Substitutions in a minibinder against a polymerase beta nucleotidyltransferase domain

The target was a polymerase beta nucleotidyltransferase domain-containing protein from unclassified Spirochaetota.

Target sequence: MLNYSIDFDYEKKYLEILKNIILFKCKDTNCKIFLFGSRARQKYRRDSDYDIGFENIDKKTFLKLKWDIEIEIEESIVPHSIDLINFDEADNNFKKYALKDIIVWKN

Starting binder sequence: NEESREKEDARLKLRRLKREFEYIEKRRGAVKEAIENSGDDDDYAEEIELFIEKLEEYLKRLEKAIKEFAELAEELEQ

Backbone model:
Amino acid sequence: MLNYSIDFDYEKKYLEILKNIILFKCKDTNCKIFLFGSRARQKYRRDSDYDIGFENIDKKTFLKLKWDIEIEIEESIVPHSIDLINFDEADNNFKKYALKDIIVWKN
Amino acid sequence: NEESREKEDARLKLRRLKREFEYIEKRRGAVKEAIENSGDDDDYAEEIELFIEKLEEYLKRLEKAIKEFAELAEELEQ
Repeated sequence: MLNYSIDFDYEKKYLEILKNIILFKCKDTNCKIFLFGSRARQKYRRDSDYDIGFENIDKKTFLKLKWDIEIEIEESIVPHSIDLINFDEADNNFKKYALKDIIVWKN
Repeated sequence: NEESREKEDARLKLRRLKREFEYIEKRRGAVKEAIENSGDDDDYAEEIELFIEKLEEYLKRLEKAIKEFAELAEELEQ
């Protein structure tokens, strides 16, 4: 059992850094923020991307925040690719699949 | 093993930073070319100049990060 598990304590530091950056940058918004994809489903490899979804945010505000978030993450110790998706603009079939297994960070 | 994971993570970060640097350089070049093709009476020339400055600032920060992670990767190999 232990031998097939990802070391969650080690990986948890990167998740906490990502979450703190994103929530701080978005603290003055009313948008919903959530983790989705393989990391939300707990079916990921160590080098898997982090997929972060946003709802209830206008396009202009999202693009400004995305730029600021991406810069700060690249300057951090987080080695992973981060995918920031505005679900207000996403395809309905994609949203239907992606929203089945999410972890909400902010409402 | 935590040391082995740190090595892999540092190398991964370095590769990604170098790819991002190259991507942003290409984007800066494309924006500069677009200015040259837009003519003399560009109503948003100031906004474009500010965007180029933003790209140049980001390139400088990426270069610093690349140096820091290259040093980290070298230390972990010793």

However plausible they seem, the structures and binding effects described here were computed, not measured.

1. Lysine in place of Arg5, in the binder's first helix, was flagged as probably indistinguishable from the parent sequence in predicted binding. Arginine had formed a salt bridge with the target's Asp7 and rested against its Tyr10 and Arg46. Lysine, also long and positive, preserved these interactions, which may explain the tie. The substitution was not kept.

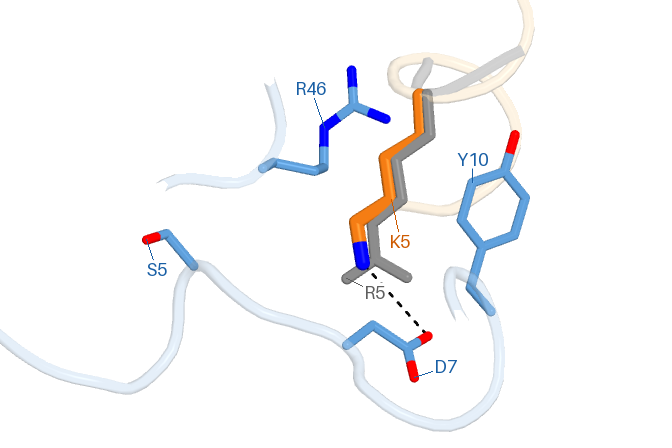
Lysine in place of Arg5 near the target's Asp7, Tyr10 and Arg46, with the old side chain gray, the new one orange and target residues blue. Only one of the repeated predictions is pictured each time, with dashes for its possible hydrogen bonds; a bond that most other predictions lack is treated as absent in the text.

2. For binding to the target, valine in place of Lys54, in the second helix, was predicted to be inconsequential. Lysine had lain against the target's Trp67, which the shorter valine only grazed. Elsewhere, the binder's Arg5 came close to the like-charged Arg46 of the target. Close packing by position 54 seemed dispensable, and the parent sequence stood.

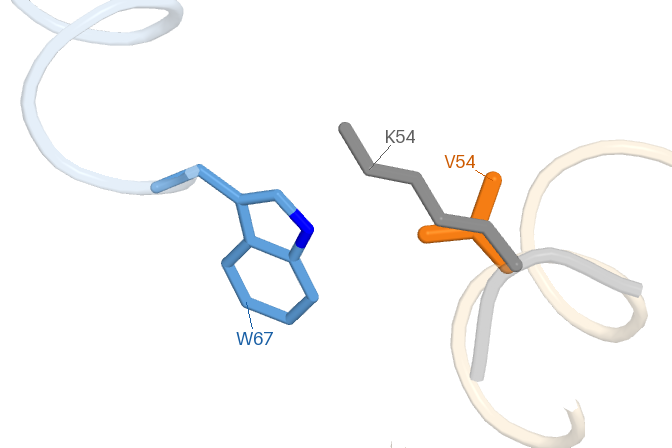
Valine in place of Lys54, shown with the target's Trp67.

3. Binding after putting methionine in place of Leu12 was computed to be about the same. Both of these first-helix side chains sat against Pro79 in a target loop. A proline ring offers a small nonpolar surface, which either could apparently cover. Leucine stayed.

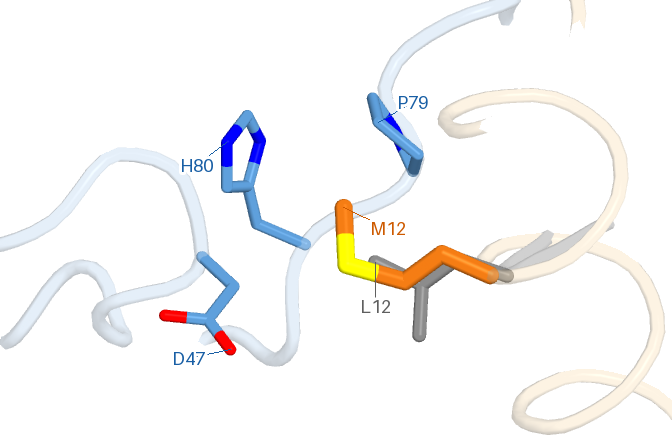
Methionine in place of Leu12, with the target's Asp47, Pro79 and His80.

4. The effect of arginine in place of Ala10 on predicted binding was favorable. Alanine had made no lasting contact from its position in the first helix. Arginine reached far enough to hydrogen-bond with the target's Tyr14 and the backbone of its Ile77. These bonds presumably outweighed the cost of approaching the target's positive Lys13. This candidate became the parent sequence.

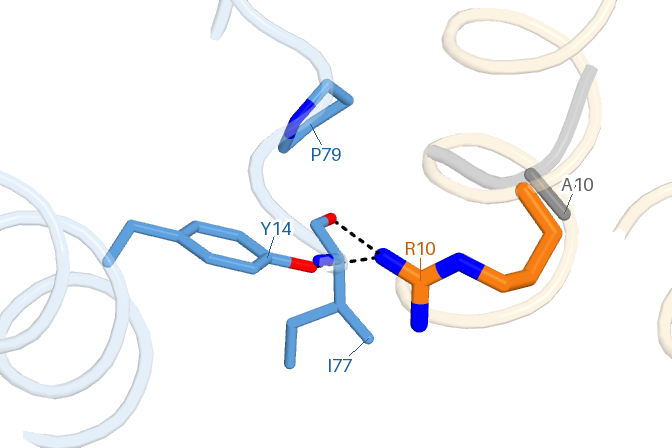
Arginine in place of Ala10, with the target's Tyr14, Ile77 and Pro79.

5. Glutamine in place of Arg16, in the first helix, was flagged as probably a looser binder than the parent sequence. Arginine had paired with the target's Glu74, leaned on its His80 and Ser81, and hydrogen-bonded to that serine. Shorter and neutral, glutamine cannot form a salt bridge and may have lacked the reach for the other contacts. The candidate could not be placed reliably on the target and was dropped.

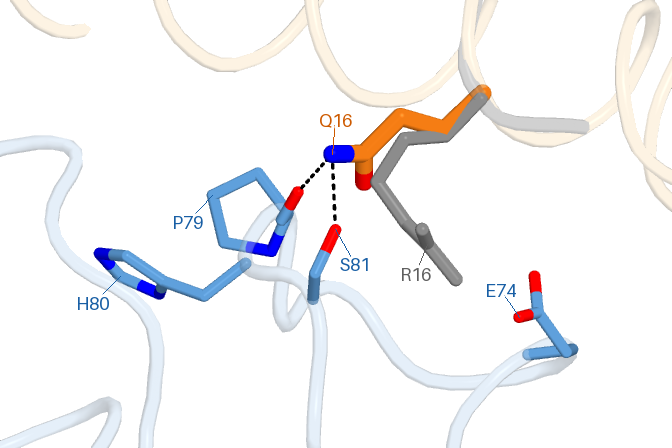
Glutamine in place of Arg16, with the target's Glu74, Pro79, His80 and Ser81.

6. For binding to the target, asparagine in place of Arg5 was computed to be inconsequential. The salt bridge to the target's Asp7 disappeared, as did a backbone hydrogen bond to its Arg46, while asparagine touched the target's Tyr10 and Arg46. Removing a positive charge from beside Arg46 may have offset the losses. The parent sequence was unchanged.

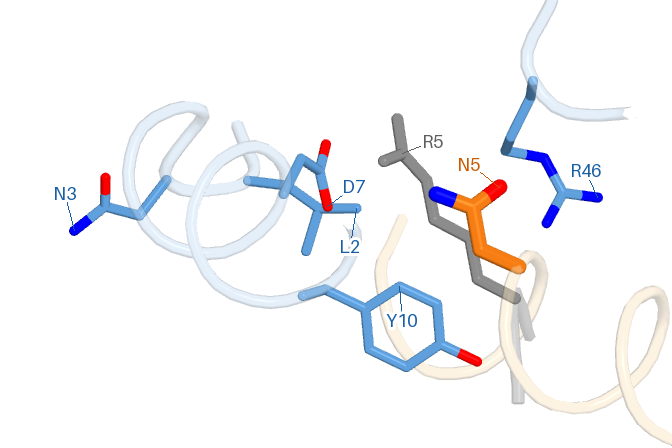
Asparagine in place of Arg5, with the target's Asp7, Tyr10 and Arg46 among the residues drawn.

7. Binding after putting lysine in place of Arg16 was predicted to be weaker. No dependable bound arrangement emerged, although the positive charge was conserved. Together with the glutamine result, this suggested that the site favored arginine's long reach and broad guanidinium group, which could engage the target's Glu74 and Ser81 at once. Arginine was retained.

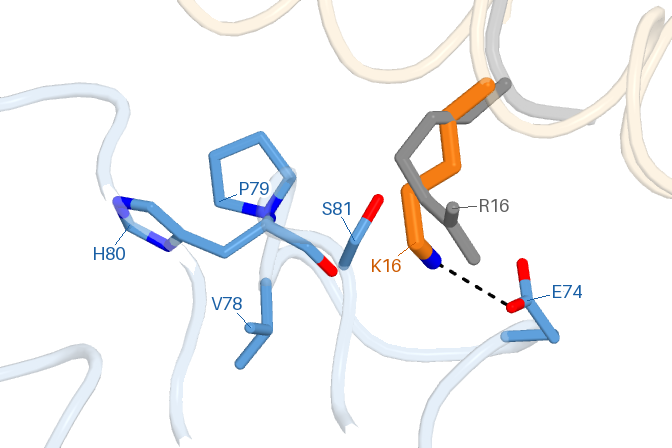
Lysine in place of Arg16, with the target's Glu74 and Val78 through Ser81.

8. The effect of lysine in place of Leu17 on modelled binding was strongly detrimental. Leucine, in the first helix, had nestled against the target's Glu74. A positive charge might look attractive beside a glutamate, but this candidate's position on the target was uncertain, and it was discarded. Leucine's nonpolar bulk may have mattered more, perhaps also for holding the binder's helices together.

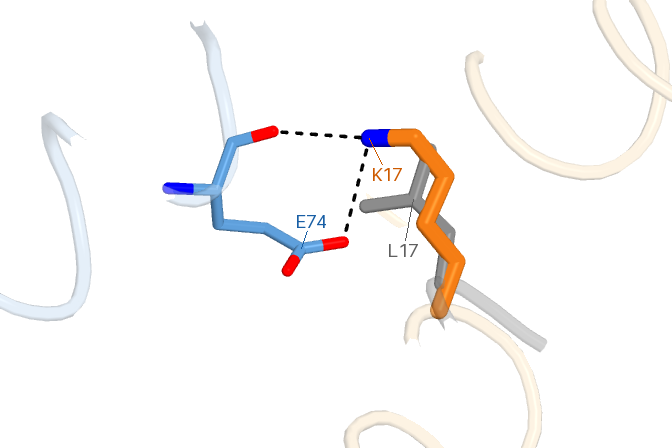
Lysine in place of Leu17, shown with the target's Glu74.

9. Leucine in place of Asp9 was flagged as probably binding far more loosely than the parent sequence. From the first helix, aspartate had hydrogen-bonded to the target's Tyr10 and Tyr14, formed a salt bridge with its Arg46 and touched its Pro79. A leucine side chain can supply none of those polar interactions, which likely explains why no trustworthy complex was obtained. Aspartate stayed.

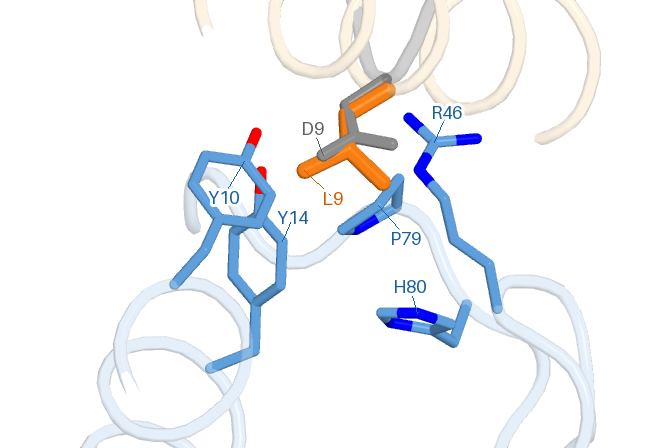
Leucine in place of Asp9, laid onto the earlier design's pose, with the target's Tyr10, Tyr14, Arg46, Pro79 and His80.

10. For binding to the target, serine in place of Glu6 was predicted to be very harmful. Glutamate had only brushed the target's Tyr10, so the contacts did not explain the loss or the candidate's uncertain placement. Serine supports a helix less well than glutamate and could have unsettled the start of the first helix, but that was conjecture. The substitution was rejected.

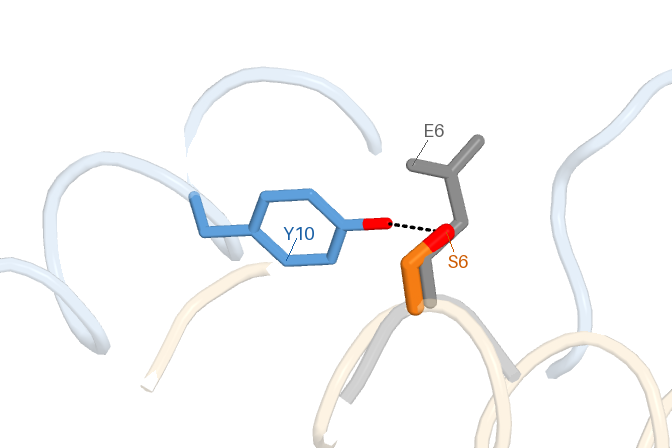
Serine in place of Glu6, shown with the target's Tyr10.

11. Binding after putting tyrosine in place of Phe69 was computed to be weaker. Phenylalanine, late in the second helix, had made a hydrophobic contact with the target's Ile77. Tyrosine adds only a hydroxyl, but that group may have been costly in a nonpolar setting without a hydrogen-bonding partner. The binding geometry was left unresolved, and phenylalanine was kept.

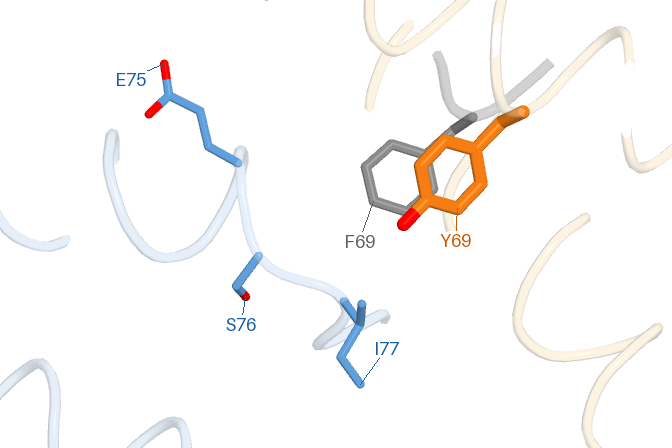
Tyrosine in place of Phe69, with the target's Glu75, Ser76 and Ile77.

12. The effect of tryptophan in place of Leu55 on predicted binding was neutral. Leucine had pressed against the target's Trp67 from the second helix, whereas tryptophan found no consistent partner. Instead, the binder's Glu46 met the target's Lys60, and the binder's Leu50 met the target's Leu63 and Lys64. These new contacts may have compensated, but the parent sequence remained.

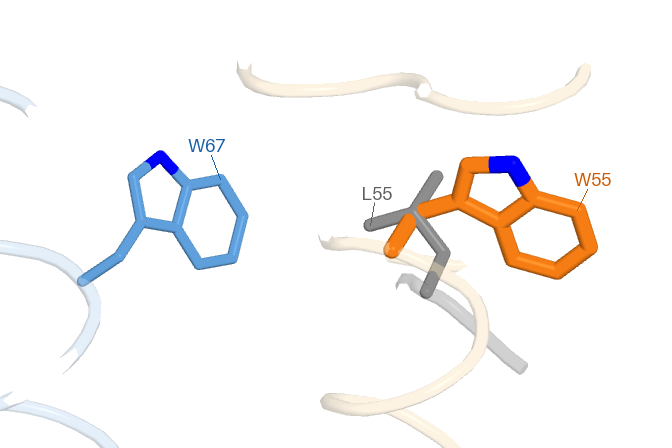
Tryptophan in place of Leu55, shown with the target's Trp67.

13. Glutamate in place of Lys54 was flagged as probably a much looser binder than the parent sequence. It gave no reliable model of the complex and was set aside. Since valine had been tolerated, losing lysine's charge or its contact with the target's Trp67 seemed an insufficient explanation. The added negative charge was a likelier cause, perhaps suiting neither the electron-rich ring nor the binder's acidic residues nearby.

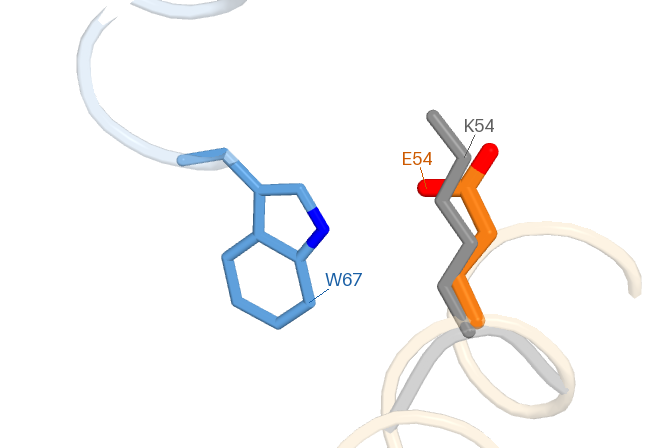
Glutamate in place of Lys54, laid onto the earlier design's pose, with the target's Trp67.

14. For binding to the target, isoleucine in place of the binder's Lys13 was computed to be very harmful. This first-helix lysine had hydrogen-bonded to the target's backbone at Ile73, Glu74, Ser76 and Val78, formed a salt bridge with Glu74 and touched Pro79. Backbone carbonyls exposed where a helix turns into a loop make a natural site for an ammonium group. Isoleucine cannot satisfy them, which probably accounted for the candidate's ill-defined placement. Lysine stayed.

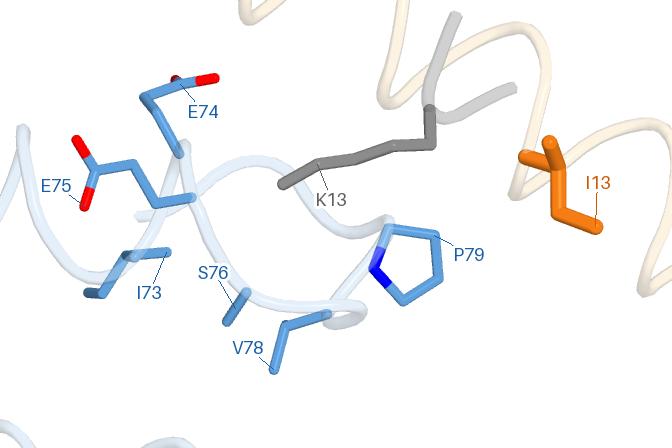
Isoleucine in place of Lys13, with the target's Ile73 through Ser76, Val78 and Pro79.

15. Binding after putting histidine in place of Leu62 was predicted to be weaker. Leucine, in the second helix, had scarcely reached the target's Glu74, while histidine made fuller contact. That contact alone did not explain the loss, though a polar ring may have fitted poorly among the binder's own nonpolar side chains. The candidate was not carried forward.

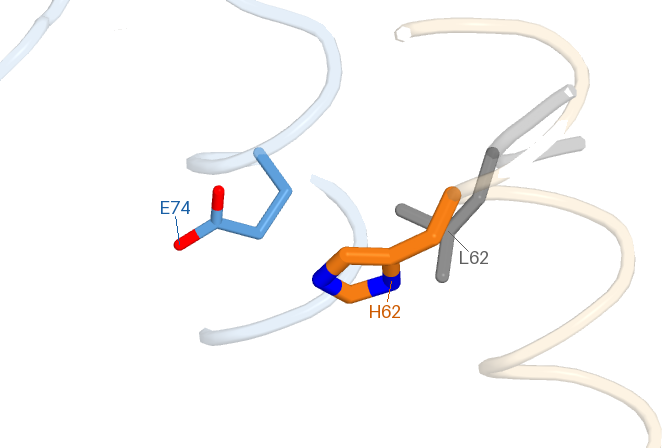
Histidine in place of Leu62, shown with the target's Glu74.

16. The effect of serine in place of Glu20 on modelled binding was strongly favorable. This first-helix glutamate had held its negative charge near the target's Glu74, and serine exchanged that repulsion for a hydrogen bond. The binder's Leu62 also settled against the target's Ile71 and Glu74, although the binder's Lys13 lost its salt bridge to Glu74. Relief of the charge conflict was the likeliest source of the gain. This candidate, which also carried Arg10, became the parent sequence.

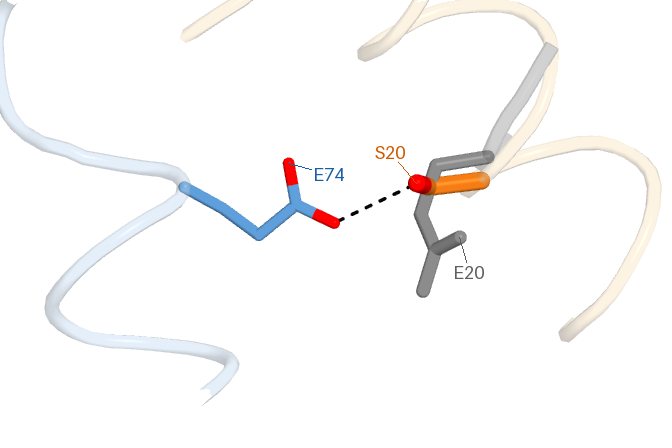
Serine in place of Glu20, shown with the target's Glu74.

17. Asparagine in place of Arg5, now on the Ser20 background, was flagged as probably binding far more loosely than the parent sequence. Asparagine again gave up the salt bridge to the target's Asp7, while touching its Tyr10 and Arg46 and making a backbone hydrogen bond with Tyr10. Farther away, the binder's Arg16 gained a salt bridge to the target's Glu74, but the binder's Leu62 left Ile71 and Glu74. Because the same substitution had been neutral earlier, its cost seemed to depend on the background, perhaps through disturbing the newly gained packing. Arginine was retained.

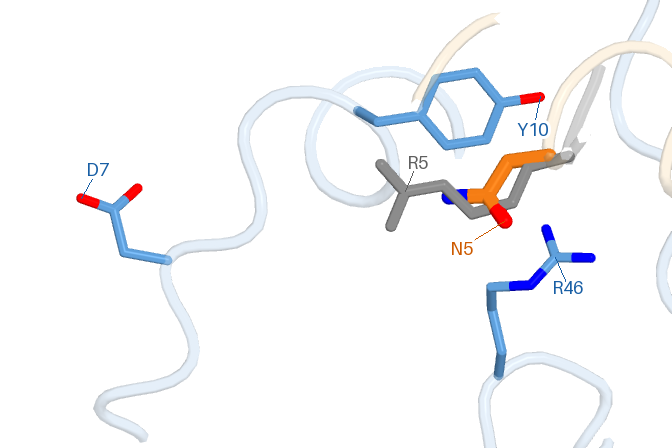
Asparagine in place of Arg5, with the target's Asp7, Tyr10 and Arg46.

18. For binding to the target, isoleucine in place of Leu55 was predicted to be very harmful. Leucine had rested on the target's Trp67, and the new candidate could not be positioned with any certainty. Tryptophan had lost that contact without penalty in an earlier parent sequence, so the contact alone was a poor explanation. Isoleucine's branching next to the backbone may have strained the helix or its packing. Leucine stayed.

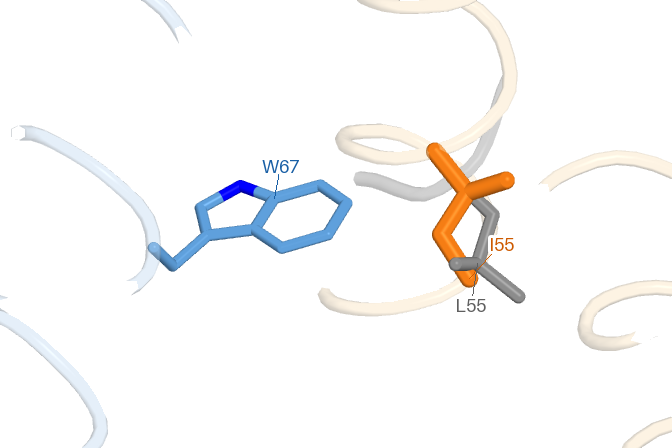
Isoleucine in place of Leu55, shown with the target's Trp67.

19. Binding after putting arginine in place of Tyr58 was computed to be stronger. Tyrosine, in the second helix, had covered the target's Trp67 and Ile71. Arginine preserved that packing and added salt bridges to the target's Glu70 and Glu74, apparently suiting a nonpolar patch with an acidic rim. The gain came despite lost hydrogen bonds from the binder's Ser20 to Glu74 and from its Arg16 to the target's Pro79 backbone, and looser packing of its Lys13 against Glu74. The substitution was kept.

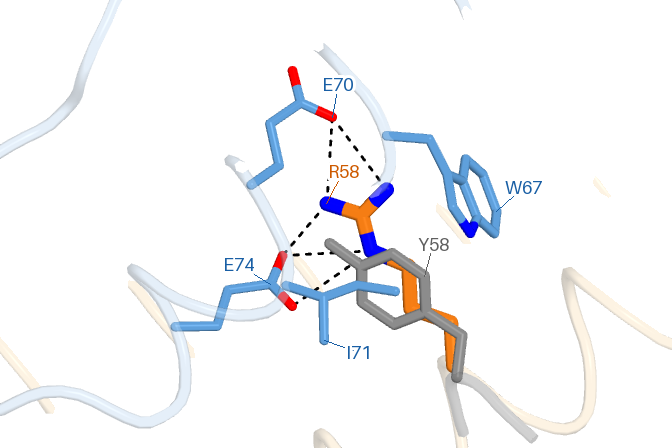
Arginine in place of Tyr58, with the target's Trp67, Glu70, Ile71 and Glu74.

The best design combined arginine in place of Ala10, serine in place of Glu20 and arginine in place of Tyr58. It was predicted to bind far better than the starting binder, through a confidently modelled interface. Neither Arg10 nor Ser20 retained a steady target contact there, which suggested that removing Glu20 mattered more than serine's own hydrogen bond.

Final binder sequence: NEESREKEDRRLKLRRLKRSFEYIEKRRGAVKEAIENSGDDDDYAEEIELFIEKLEERLKRLEKAIKEFAELAEELEQ

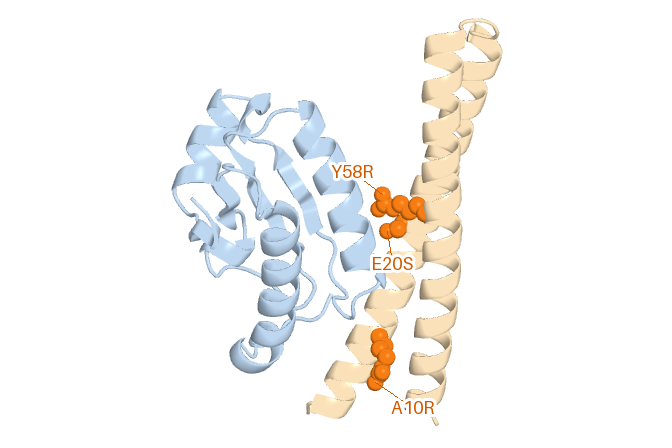
The whole final complex, with the target pale blue, the binder pale orange and the side chains that differ from the start as orange spheres.

On the binder's first helix, the predictions favored precisely placed polar groups: Asp9 for the target's Tyr10, Tyr14 and Arg46, Lys13 for its backbone between Ile73 and Val78, and Arg16 beside its Ser81. They also favored arginine at position 10, glutamate at 6 and, once Ser20 was present, a long positive side chain at 5, facing the target's Asp7. Nonpolar side chains suited binder positions 12, against the target's Pro79, 17 and 62, beside its Glu74, and 69, against its Ile77. Around the target's Trp67, the preferred pairing was leucine at 55 with arginine at 58, which also reached the target's Glu70 and Glu74. The predictions argued against negative charge at binder positions 20 and 54, hydrophobic replacements at 9 and 13, added polarity at 17, 62 and 69, and even the conservative-looking lysine at 16 or isoleucine at 55.